# Substitutions in a minibinder directed at a DUF4364 protein

The target is a DUF4364 domain-containing protein from Clostridiaceae.

Target sequence: MLYNNTQQQAEHKLILLYIMDEFGIPLTNTQITQFVMEKDYMNYFSLQQFLGELVSAGMLEYSAGEQNYFYLLTEKGKNTLQYFKDRLSAEALSSIQKAVALKKQMFLKEMQITADYMKKRENEYIVDLKVVENDITLIDLKLNVASNKHAKQICEKWKNEAPTLYGEIIHLLIQQ

Starting minibinder: SARRIERMIRALERDLRKLQRQFAELENAPDPDDDQIELVKMFIMGAEAELAELRRRLRRARRRQ

The predicted pose of the binder on its target:
């Protein structure tokens, strides 16, 4: 058997865990694929295989919906990464960290941001907050608030600060 | 050169001993994790294969000297 290929597979899995940890937000398959292919960390078919294996091992969680598919780093995935992190060179870790930092900012800047509200009845307003990137809905929130003033303030803040708010909301929800 | 190959072998032998200790640690954990154990096994197999190749290269280098 190809034992060097086996070690490379283990290393590629750790690289994927590190990428997910460094991004710190849920990522779609398209986002992961774009990043991995740009840096040539592994080929497309290997990437899809390893993502599936990491989900099966419980190191990534996969959320599927009609419009959205997200991978999340789990606590098990983070613990596994930390246990084996010395298998990745400091040079590789630094290179990945820098590449992720740049790409994460690009993902956040290219968001299509919408915010609307409507009066449902007296003292009830429905606020609809959404971020879409490349036809993929990253977040879609519906809020029930009692005042027109608050509904309007929420929409204005979303339009001005959604990239930051999205990142903060996701961090809060995936923290353990 | 044979000397360089010898240094590479010694470094890899040290790494393999570290991997074997990690394997023992994972097996002896209160709740062993089969997926983490599989990862360290993959690293051990890779190190063993590389060590075997380096030992073959060393034998060839010594015959040419």
């Amino acid at each position: 058997m190809l034992y060097n290929n086996t070690q490379q597979q283990a290393e590629h899995k750790l690289i994927l865990l590190y990428i997910m940890d460094e991004f710190g937000i849920p990522l779609t398959n398209t986002q992961i694929t774009q990043f991995v292919m740009e840096k040539d960390y592994m080929n497309y078919f290997s990437l899809q295989q390893f993502l599936g294996e990491l989900v099966s091992a419980g190191m990534l969680e996969y959320s599927a919906g009609e419009q959205n598919y997200f991978y999340l780093l789990t606590e098990k995935g983070k613990n596994t990464l930390q246990y084996f992190k010395d298998r990745l060179s400091a040079e590789a870790l630094s290179s990945i960290q820098k590449a992720v930092a740049l790409k994460k900012q690009m993902f956040l800047k290219e968001m299509q941001i919408t915010a609307d509200y409507m009066k449902k009845r007296e003292n009830e307003y429905i606020v609809d907050l959404k971020v879409v990137e490349n036809d993929i809905t990253l977040i879609d929130l519906k809020l029930n608030v009692a005042s027109n003033k608050h509904a309007k303030q929420i929409c204005e803040k979303w339009k001005n600060e959604a990239p930051t708010l999205y990142g903060e909301i996701i961090h809060l929800l995936i923290q353990q | 050169s044979a000397r360089r190959i010898e240094r590479m072998i010694r470094a890899l032998e040290r790494d393999l001993r570290k991997l074997q200790r990690q394997f023992a640690e994972l097996e002896n954990a209160p709740d062993p994790d089969d997926d983490q154990i599989e990862l360290v096994k993959m690293f051990i197999m890779g190190a063993e294969a590389e060590l075997a190749e380096l030992r073959r290269r060393l034998r060839r280098a010594r015959r040419r000297q």

All structures and binding outcomes described here are computed predictions, not measurements.

## Mutant 1

If p.Gln22Met + p.Gln36Met + p.Ala47Lys is tested, it should come out ahead of the starting binder. On binder helix 1, Met22 keeps the backbone hydrogen bond and packing with target Tyr83 and adds Phe84. On helix 2, Met36 trades a hydrogen bond to target Thr80 for packing against Thr80, Tyr83 and Phe84, while Lys47 rests against target Gln7. Methionine plausibly suits this aromatic patch better than glutamine, although no substitution is isolated. This mutant becomes the parent sequence.

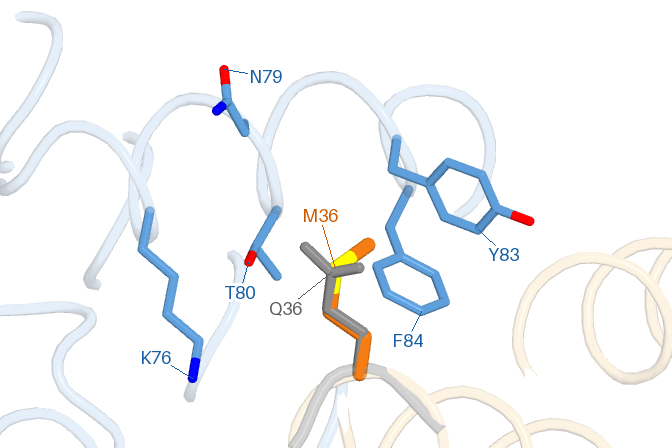
Binder p.Gln36Met beside target Thr80, Tyr83 and Phe84, with the old side chain gray, the new one orange and target residues blue. Only one of the repeated predictions is pictured each time, with dashes for its possible hydrogen bonds; only those that persist from model to model count as bonds in the text.

## Mutant 2

When p.Asp15Gln + p.Leu26Ala + p.Ala49Glu is introduced, the predicted complex is far weaker than the parent's. No reliable binding mode emerges. Neutral Gln15 cannot retain the salt bridge to target Arg87, Ala26 offers target Tyr83 less surface, and Glu49 puts a charge where alanine met target Tyr3.

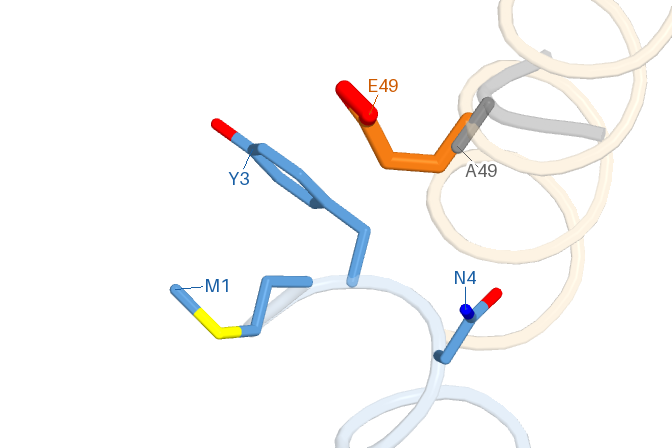
Binder p.Ala49Glu near target Met1, Tyr3 and Asn4.

## Mutant 3

The prediction for p.Lys18Trp + p.Asp35Met + p.Met42Phe + p.Met45Tyr is strongly unfavorable. The binder's placement becomes uncertain. Losing the charges that pair binder Lys18 with target Asp86, and binder Asp35 with target Lys76, may contribute, as may rigid rings replacing flexible methionines along the target's N-terminal helix.

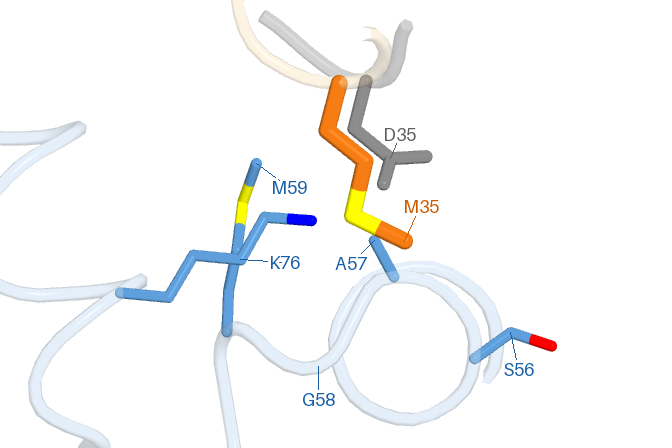
Binder p.Asp35Met overlaid on the parent pose, near target Ala57, Met59 and Lys76.

## Mutant 4

If tested, p.Leu26Asp + p.Phe43Tyr + p.Met45Arg should fall far behind the parent sequence. It has no dependable docking geometry. Binder Phe43 normally sits among target Gln7, Ala10, Glu11, Leu14, Phe84 and Arg87, where an added hydroxyl may fit poorly. The other substitutions charge side chains that lay against target Tyr83 and Tyr3.

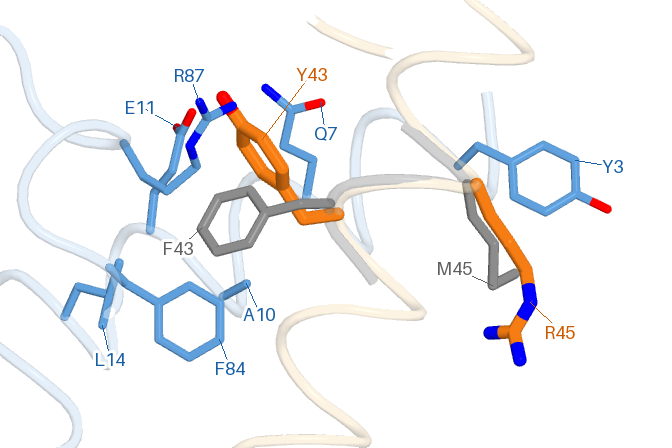
Binder p.Phe43Tyr + p.Met45Arg overlaid on the parent pose, near target Tyr3, Leu14 and Phe84.

## Mutant 5

With p.Leu39Arg + p.Phe43Tyr + p.Ala49Ile, the modelled complex is much weaker. Its arrangement is unresolved. Arginine seems ill suited to binder Leu39's nonpolar site against target Ala10 and Phe84, but Tyr43 recurs and Ile49 adds bulk beside target Tyr3, so the cause is ambiguous.

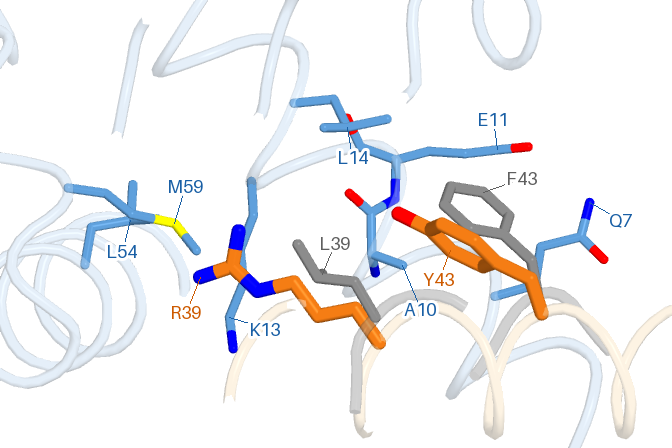
Binder p.Leu39Arg + p.Phe43Tyr overlaid on the parent pose, near target Ala10, Lys13 and Leu14.

## Mutant 6

For binding, p.Asp35Glu + p.Val40Leu + p.Met42Ser + p.Arg56Leu is computed to be highly unfavorable. Binder Glu35 keeps the salt bridge to target Lys76 but not the packing against it, and Leu40 still meets target Phe84. Ser42 only grazes the helix where methionine covered target Thr6, Gln9 and Ala10, a plausible cost. Position 56 loses a marginal contact, and binder Glu25 its hydrogen bond to target Tyr83.

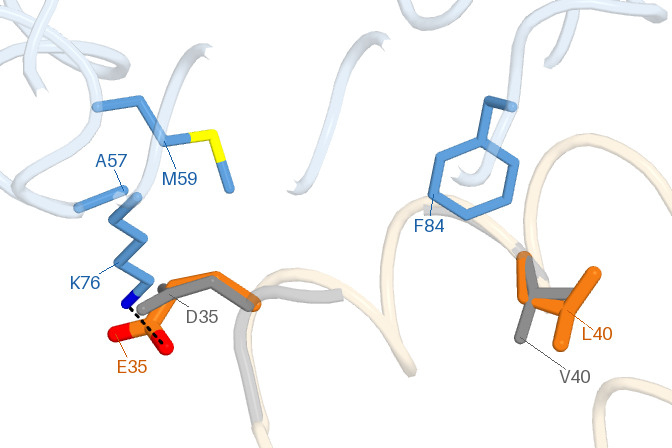
Binder p.Asp35Glu + p.Val40Leu near target Ala57, Lys76 and Phe84.

## Mutant 7

If p.Met22Leu + p.Met45Asn + p.Lys47Arg is tested, it should trail the parent sequence by a wide margin. Binder Leu22 still lies against target Tyr83 and Phe84, but both its backbone hydrogen bond and that of the Glu25 side chain to Tyr83 disappear. Asn45 leaves target Tyr3, and Arg47 exchanges contact with target Gln7 for a probably repulsive approach to target Arg87.

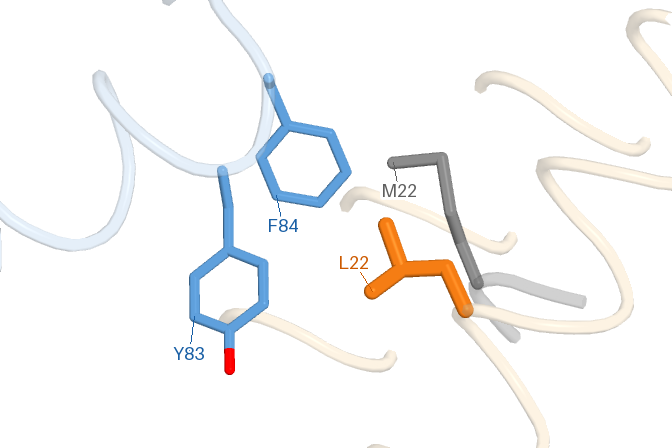
Binder p.Met22Leu beside target Tyr83 and Phe84.

## Mutant 8

Introducing p.Leu19Tyr + p.Asp35Ser + p.Phe43Lys greatly weakens the predicted complex. No credible pose remains. Binder Lys43 would bring a positive charge into a largely nonpolar site bordering target Arg87, Tyr19 enlarges another Arg87 contact, and Ser35 cannot pair ionically with target Lys76.

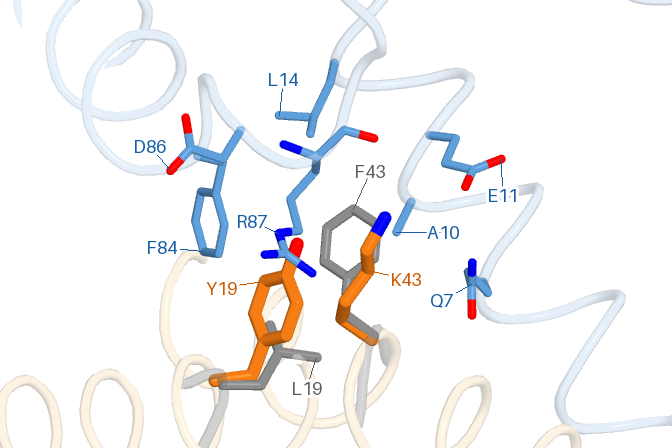
Binder p.Leu19Tyr + p.Phe43Lys overlaid on the parent pose, near target Leu14, Phe84 and Arg87.

## Mutant 9

The combination p.Arg14Ala + p.Lys41Gln + p.Met45Glu has essentially no predicted effect. Binder positions 14 and 41 make no persistent target contact before or after, and position 45 shifts from target Tyr3 to Thr6. Methionine there appears dispensable, but the parent sequence is retained.

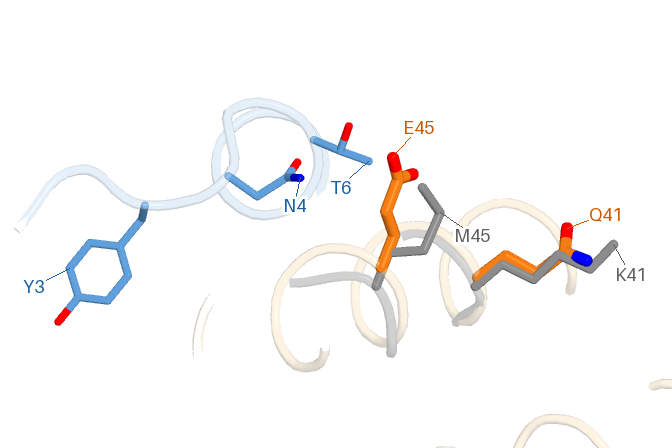
Binder p.Lys41Gln + p.Met45Glu with target Tyr3, Asn4 and Thr6.

## Mutant 10

If tested, p.Met22Ile + p.Glu25Ser + p.Leu26Val + p.Leu39Ala should rank far below the parent sequence. The model cannot place it confidently. The helix 1 substitutions all shorten side chains facing target Tyr83, while Ala39 offers less to target Ala10 and Phe84, suggesting a cumulative loss of packing.

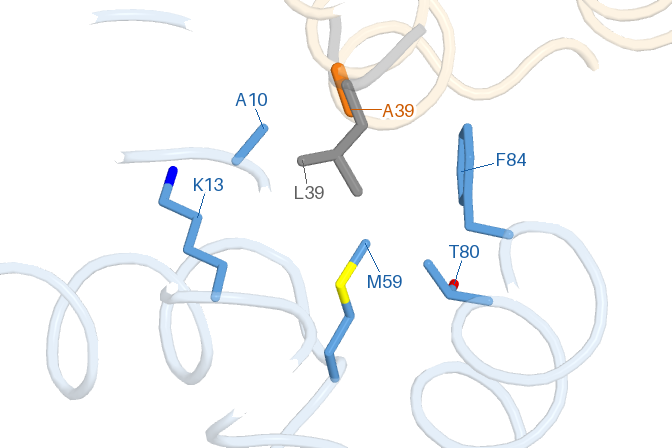
Binder p.Leu39Ala overlaid on the parent pose, near target Ala10 and Phe84.

## Mutant 11

When p.Glu25Leu + p.Leu26Ser + p.Asp35Tyr + p.Gly46Ile is introduced, the expected complex is far weaker. No trustworthy pose is found. The binder gives up polar partners for target Tyr83 and Lys76, along with Leu26's hydrophobic surface. Ile46 might also crowd target Tyr3, Asn4 and Gln7, which glycine merely brushes.

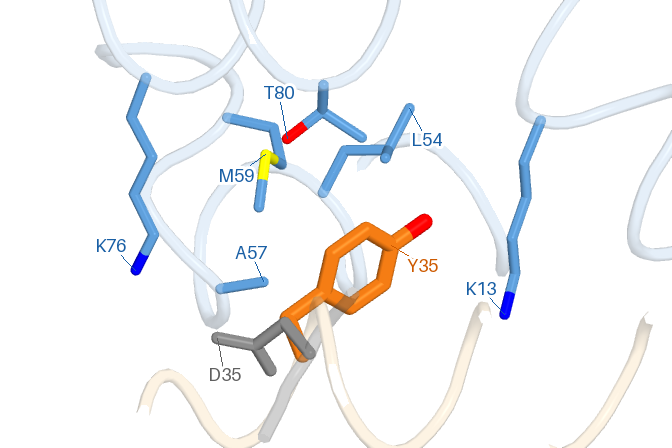
Binder p.Asp35Tyr near target Ala57, Met59 and Lys76.

## Mutant 12

The modelled effect of p.Asp35Asn + p.Leu39Ser + p.Met42Ala is strongly unfavorable. The binding mode is indeterminate. Binder Asn35 keeps aspartate's shape without the charge that attracts target Lys76, and the other substitutions probably strip helix 2 of its packing around target Ala10.

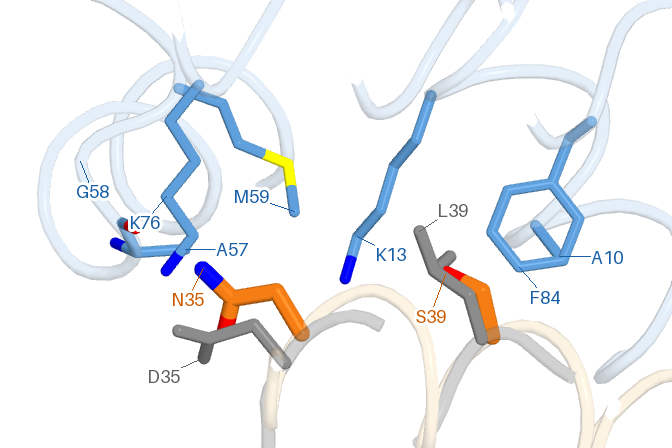
Binder p.Asp35Asn + p.Leu39Ser overlaid on the parent pose, near target Ala10, Lys76 and Phe84.

## Mutant 13

If p.Leu19Arg + p.Glu53Val + p.Arg56Ser is tested, it should finish far behind the parent sequence. Docking is again unreliable. Binder positions 53 and 56 have little or no target contact, so suspicion falls on position 19, where a like charge replaces leucine against target Arg87.

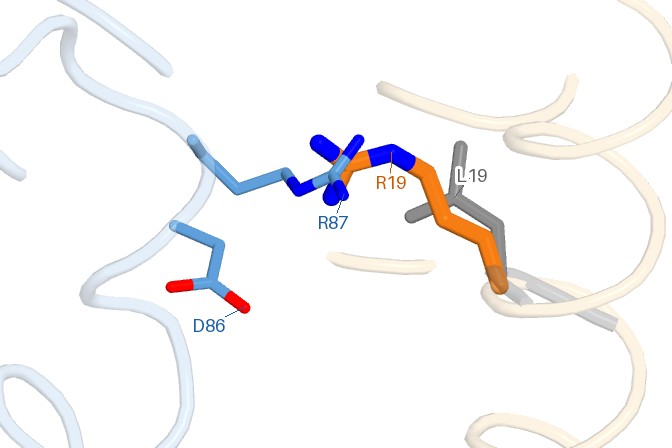
Binder p.Leu19Arg overlaid on the parent pose, near target Asp86 and Arg87.

## Mutant 14

With p.Leu26Glu + p.Met45Ile + p.Glu53Ala, the computed complex is much weaker. Binder Ile45 keeps target Tyr3 and adds Thr6, and position 53 stays out of contact. Glu26, however, disengages from target Tyr83, and binder Glu25's hydrogen bond goes too, making the loss of Leu26 the likeliest cause.

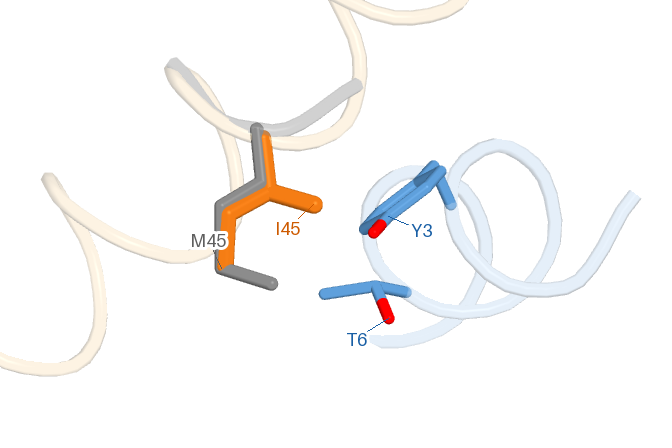
Binder p.Met45Ile beside target Tyr3 and Thr6.

## Mutant 15

The forecast for p.Leu12Ala + p.Lys18Tyr + p.Phe43Gly + p.Met45Glu is highly unfavorable. No convincing complex forms. Binder Glu45 is tolerated in mutant 9, and Leu12 makes no lasting target contact. Likelier causes are the vacancy left by binder Phe43, glycine's poor helix propensity and the loss of the charge partnering target Asp86.

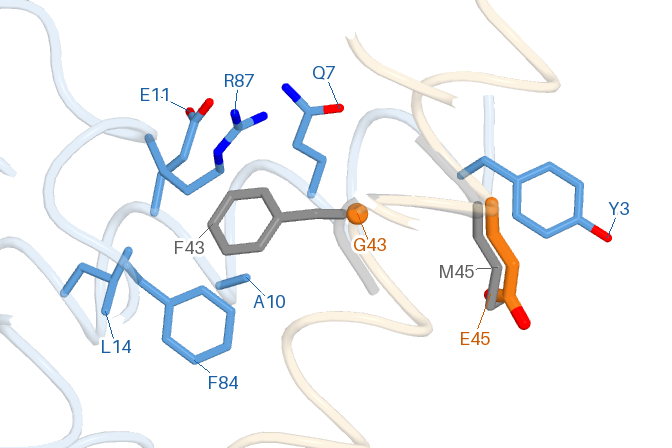
Binder p.Phe43Gly + p.Met45Glu overlaid on the parent pose, near target Tyr3, Leu14 and Phe84.

## Mutant 16

If tested, p.Asp15Glu + p.Leu26Ile + p.Phe43Leu should lag far behind the parent sequence. Despite preserving charge and hydrophobicity, it has no well-defined pose. Exact reach and shape may therefore matter at target Arg87, Tyr83 or the site around Leu14 and Phe84.

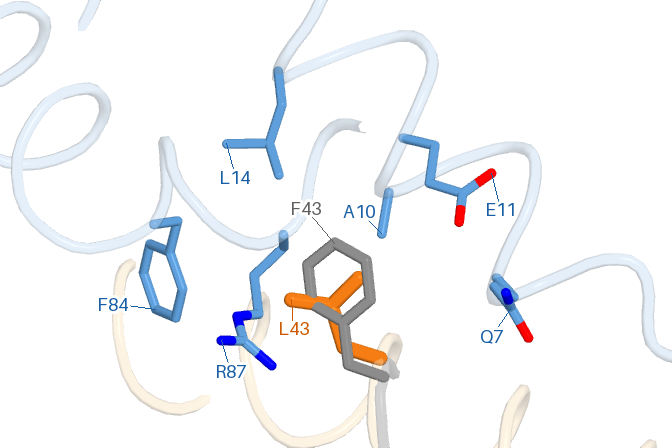
Binder p.Phe43Leu among target Ala10, Leu14, Phe84 and Arg87.

## Mutant 17

When p.Glu25Arg + p.Asp34Pro + p.Val40Ala + p.Met45Glu is introduced, the predicted complex is tighter. Binder Ala40 still meets target Phe84, Glu45 only skims target Tyr3 and Thr6, and Pro34 has no stable contact. Arg25 gives up the hydrogen bond to target Tyr83, so that bond's loss alone is unlikely to account for mutants 6, 7 and 14. The contacts do not explain the gain, although proline might stabilize the start of helix 2. This mutant becomes the parent sequence.

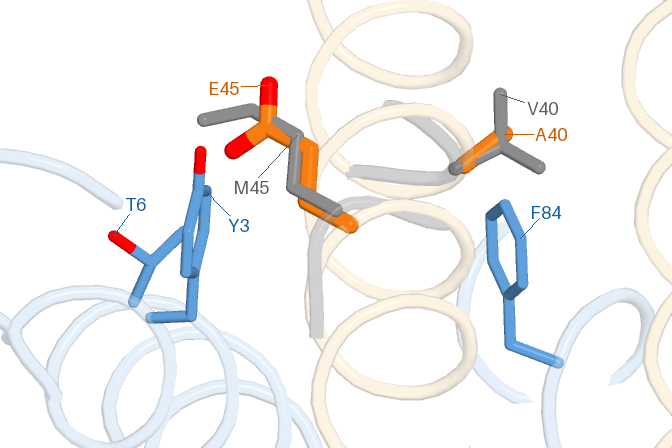
Binder p.Val40Ala + p.Met45Glu with target Tyr3, Thr6 and Phe84.

## Mutant 18

Against the new parent sequence, p.Leu19Val + p.Arg25Phe + p.Leu26Arg + p.Met36Arg is predicted to be strongly unfavorable. Its position on the target is uncertain. Arginines replace the binder's nonpolar cover over target Thr80, Tyr83 and Phe84, which Phe25 apparently cannot offset, and Val19 has less reach toward target Arg87.

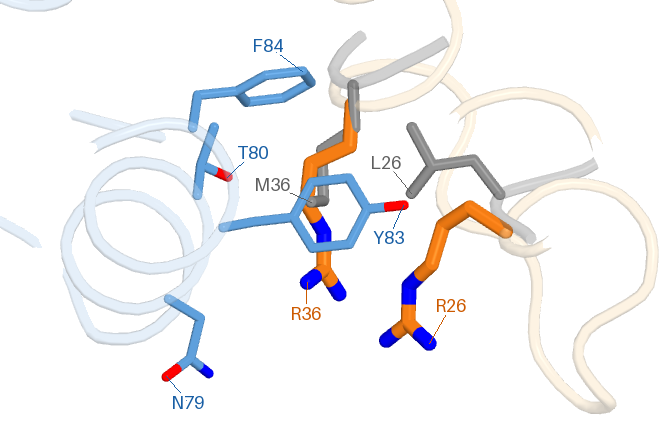
Binder p.Leu26Arg + p.Met36Arg near target Thr80, Tyr83 and Phe84.

## What the predictions favor

The best design is mutant 17, which also carries the substitutions of mutant 1. Its modelled interface is confident, and it is predicted to bind far better than the starting binder.

Final sequence: SARRIERMIRALERDLRKLQRMFARLENAPDPDPDMIELAKMFIEGKEAELAELRRRLRRARRRQ

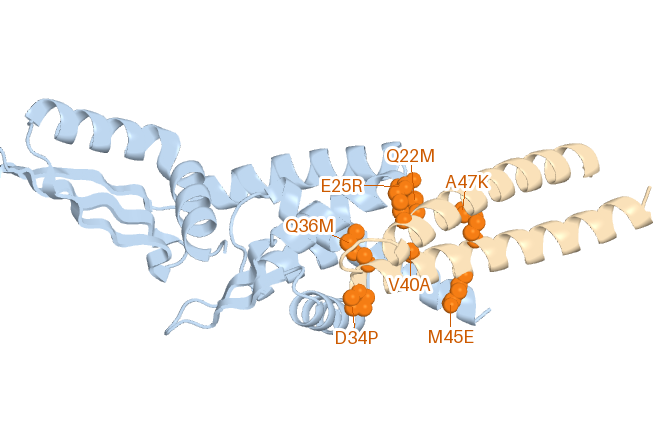
The final complex, with the target pale blue, the binder pale orange and side chains differing from the start as orange spheres.

The predictions favor a hydrophobic center. Binder Met22, Leu26 and Met36 cover target Tyr83, with both methionines reaching Phe84. Binder Leu39 and Phe43 span target Ala10 and Phe84, and Phe43 extends to Leu14. Binder Leu19 lies against target Arg87, Met42 along the N-terminal helix, and the small Ala40 and Ala49 against target Phe84 and Tyr3, respectively.

Around this center, they favor complementary charges: binder Asp15 for target Arg87, binder Lys18 for target Asp86, and binder Asp33 and Asp35 for target Lys76. Binder positions 25 and 45 allow more latitude, accepting arginine and glutamate.

The models argue against shrinking or charging the central hydrophobic residues, removing the salt bridges, or adding positive charge near target Arg87. Every mutant altering binder Leu26, Asp35, Leu39, Met42 or Phe43 fares far worse, even with conservative replacements, although substitutions always come in groups and their individual costs remain inferences.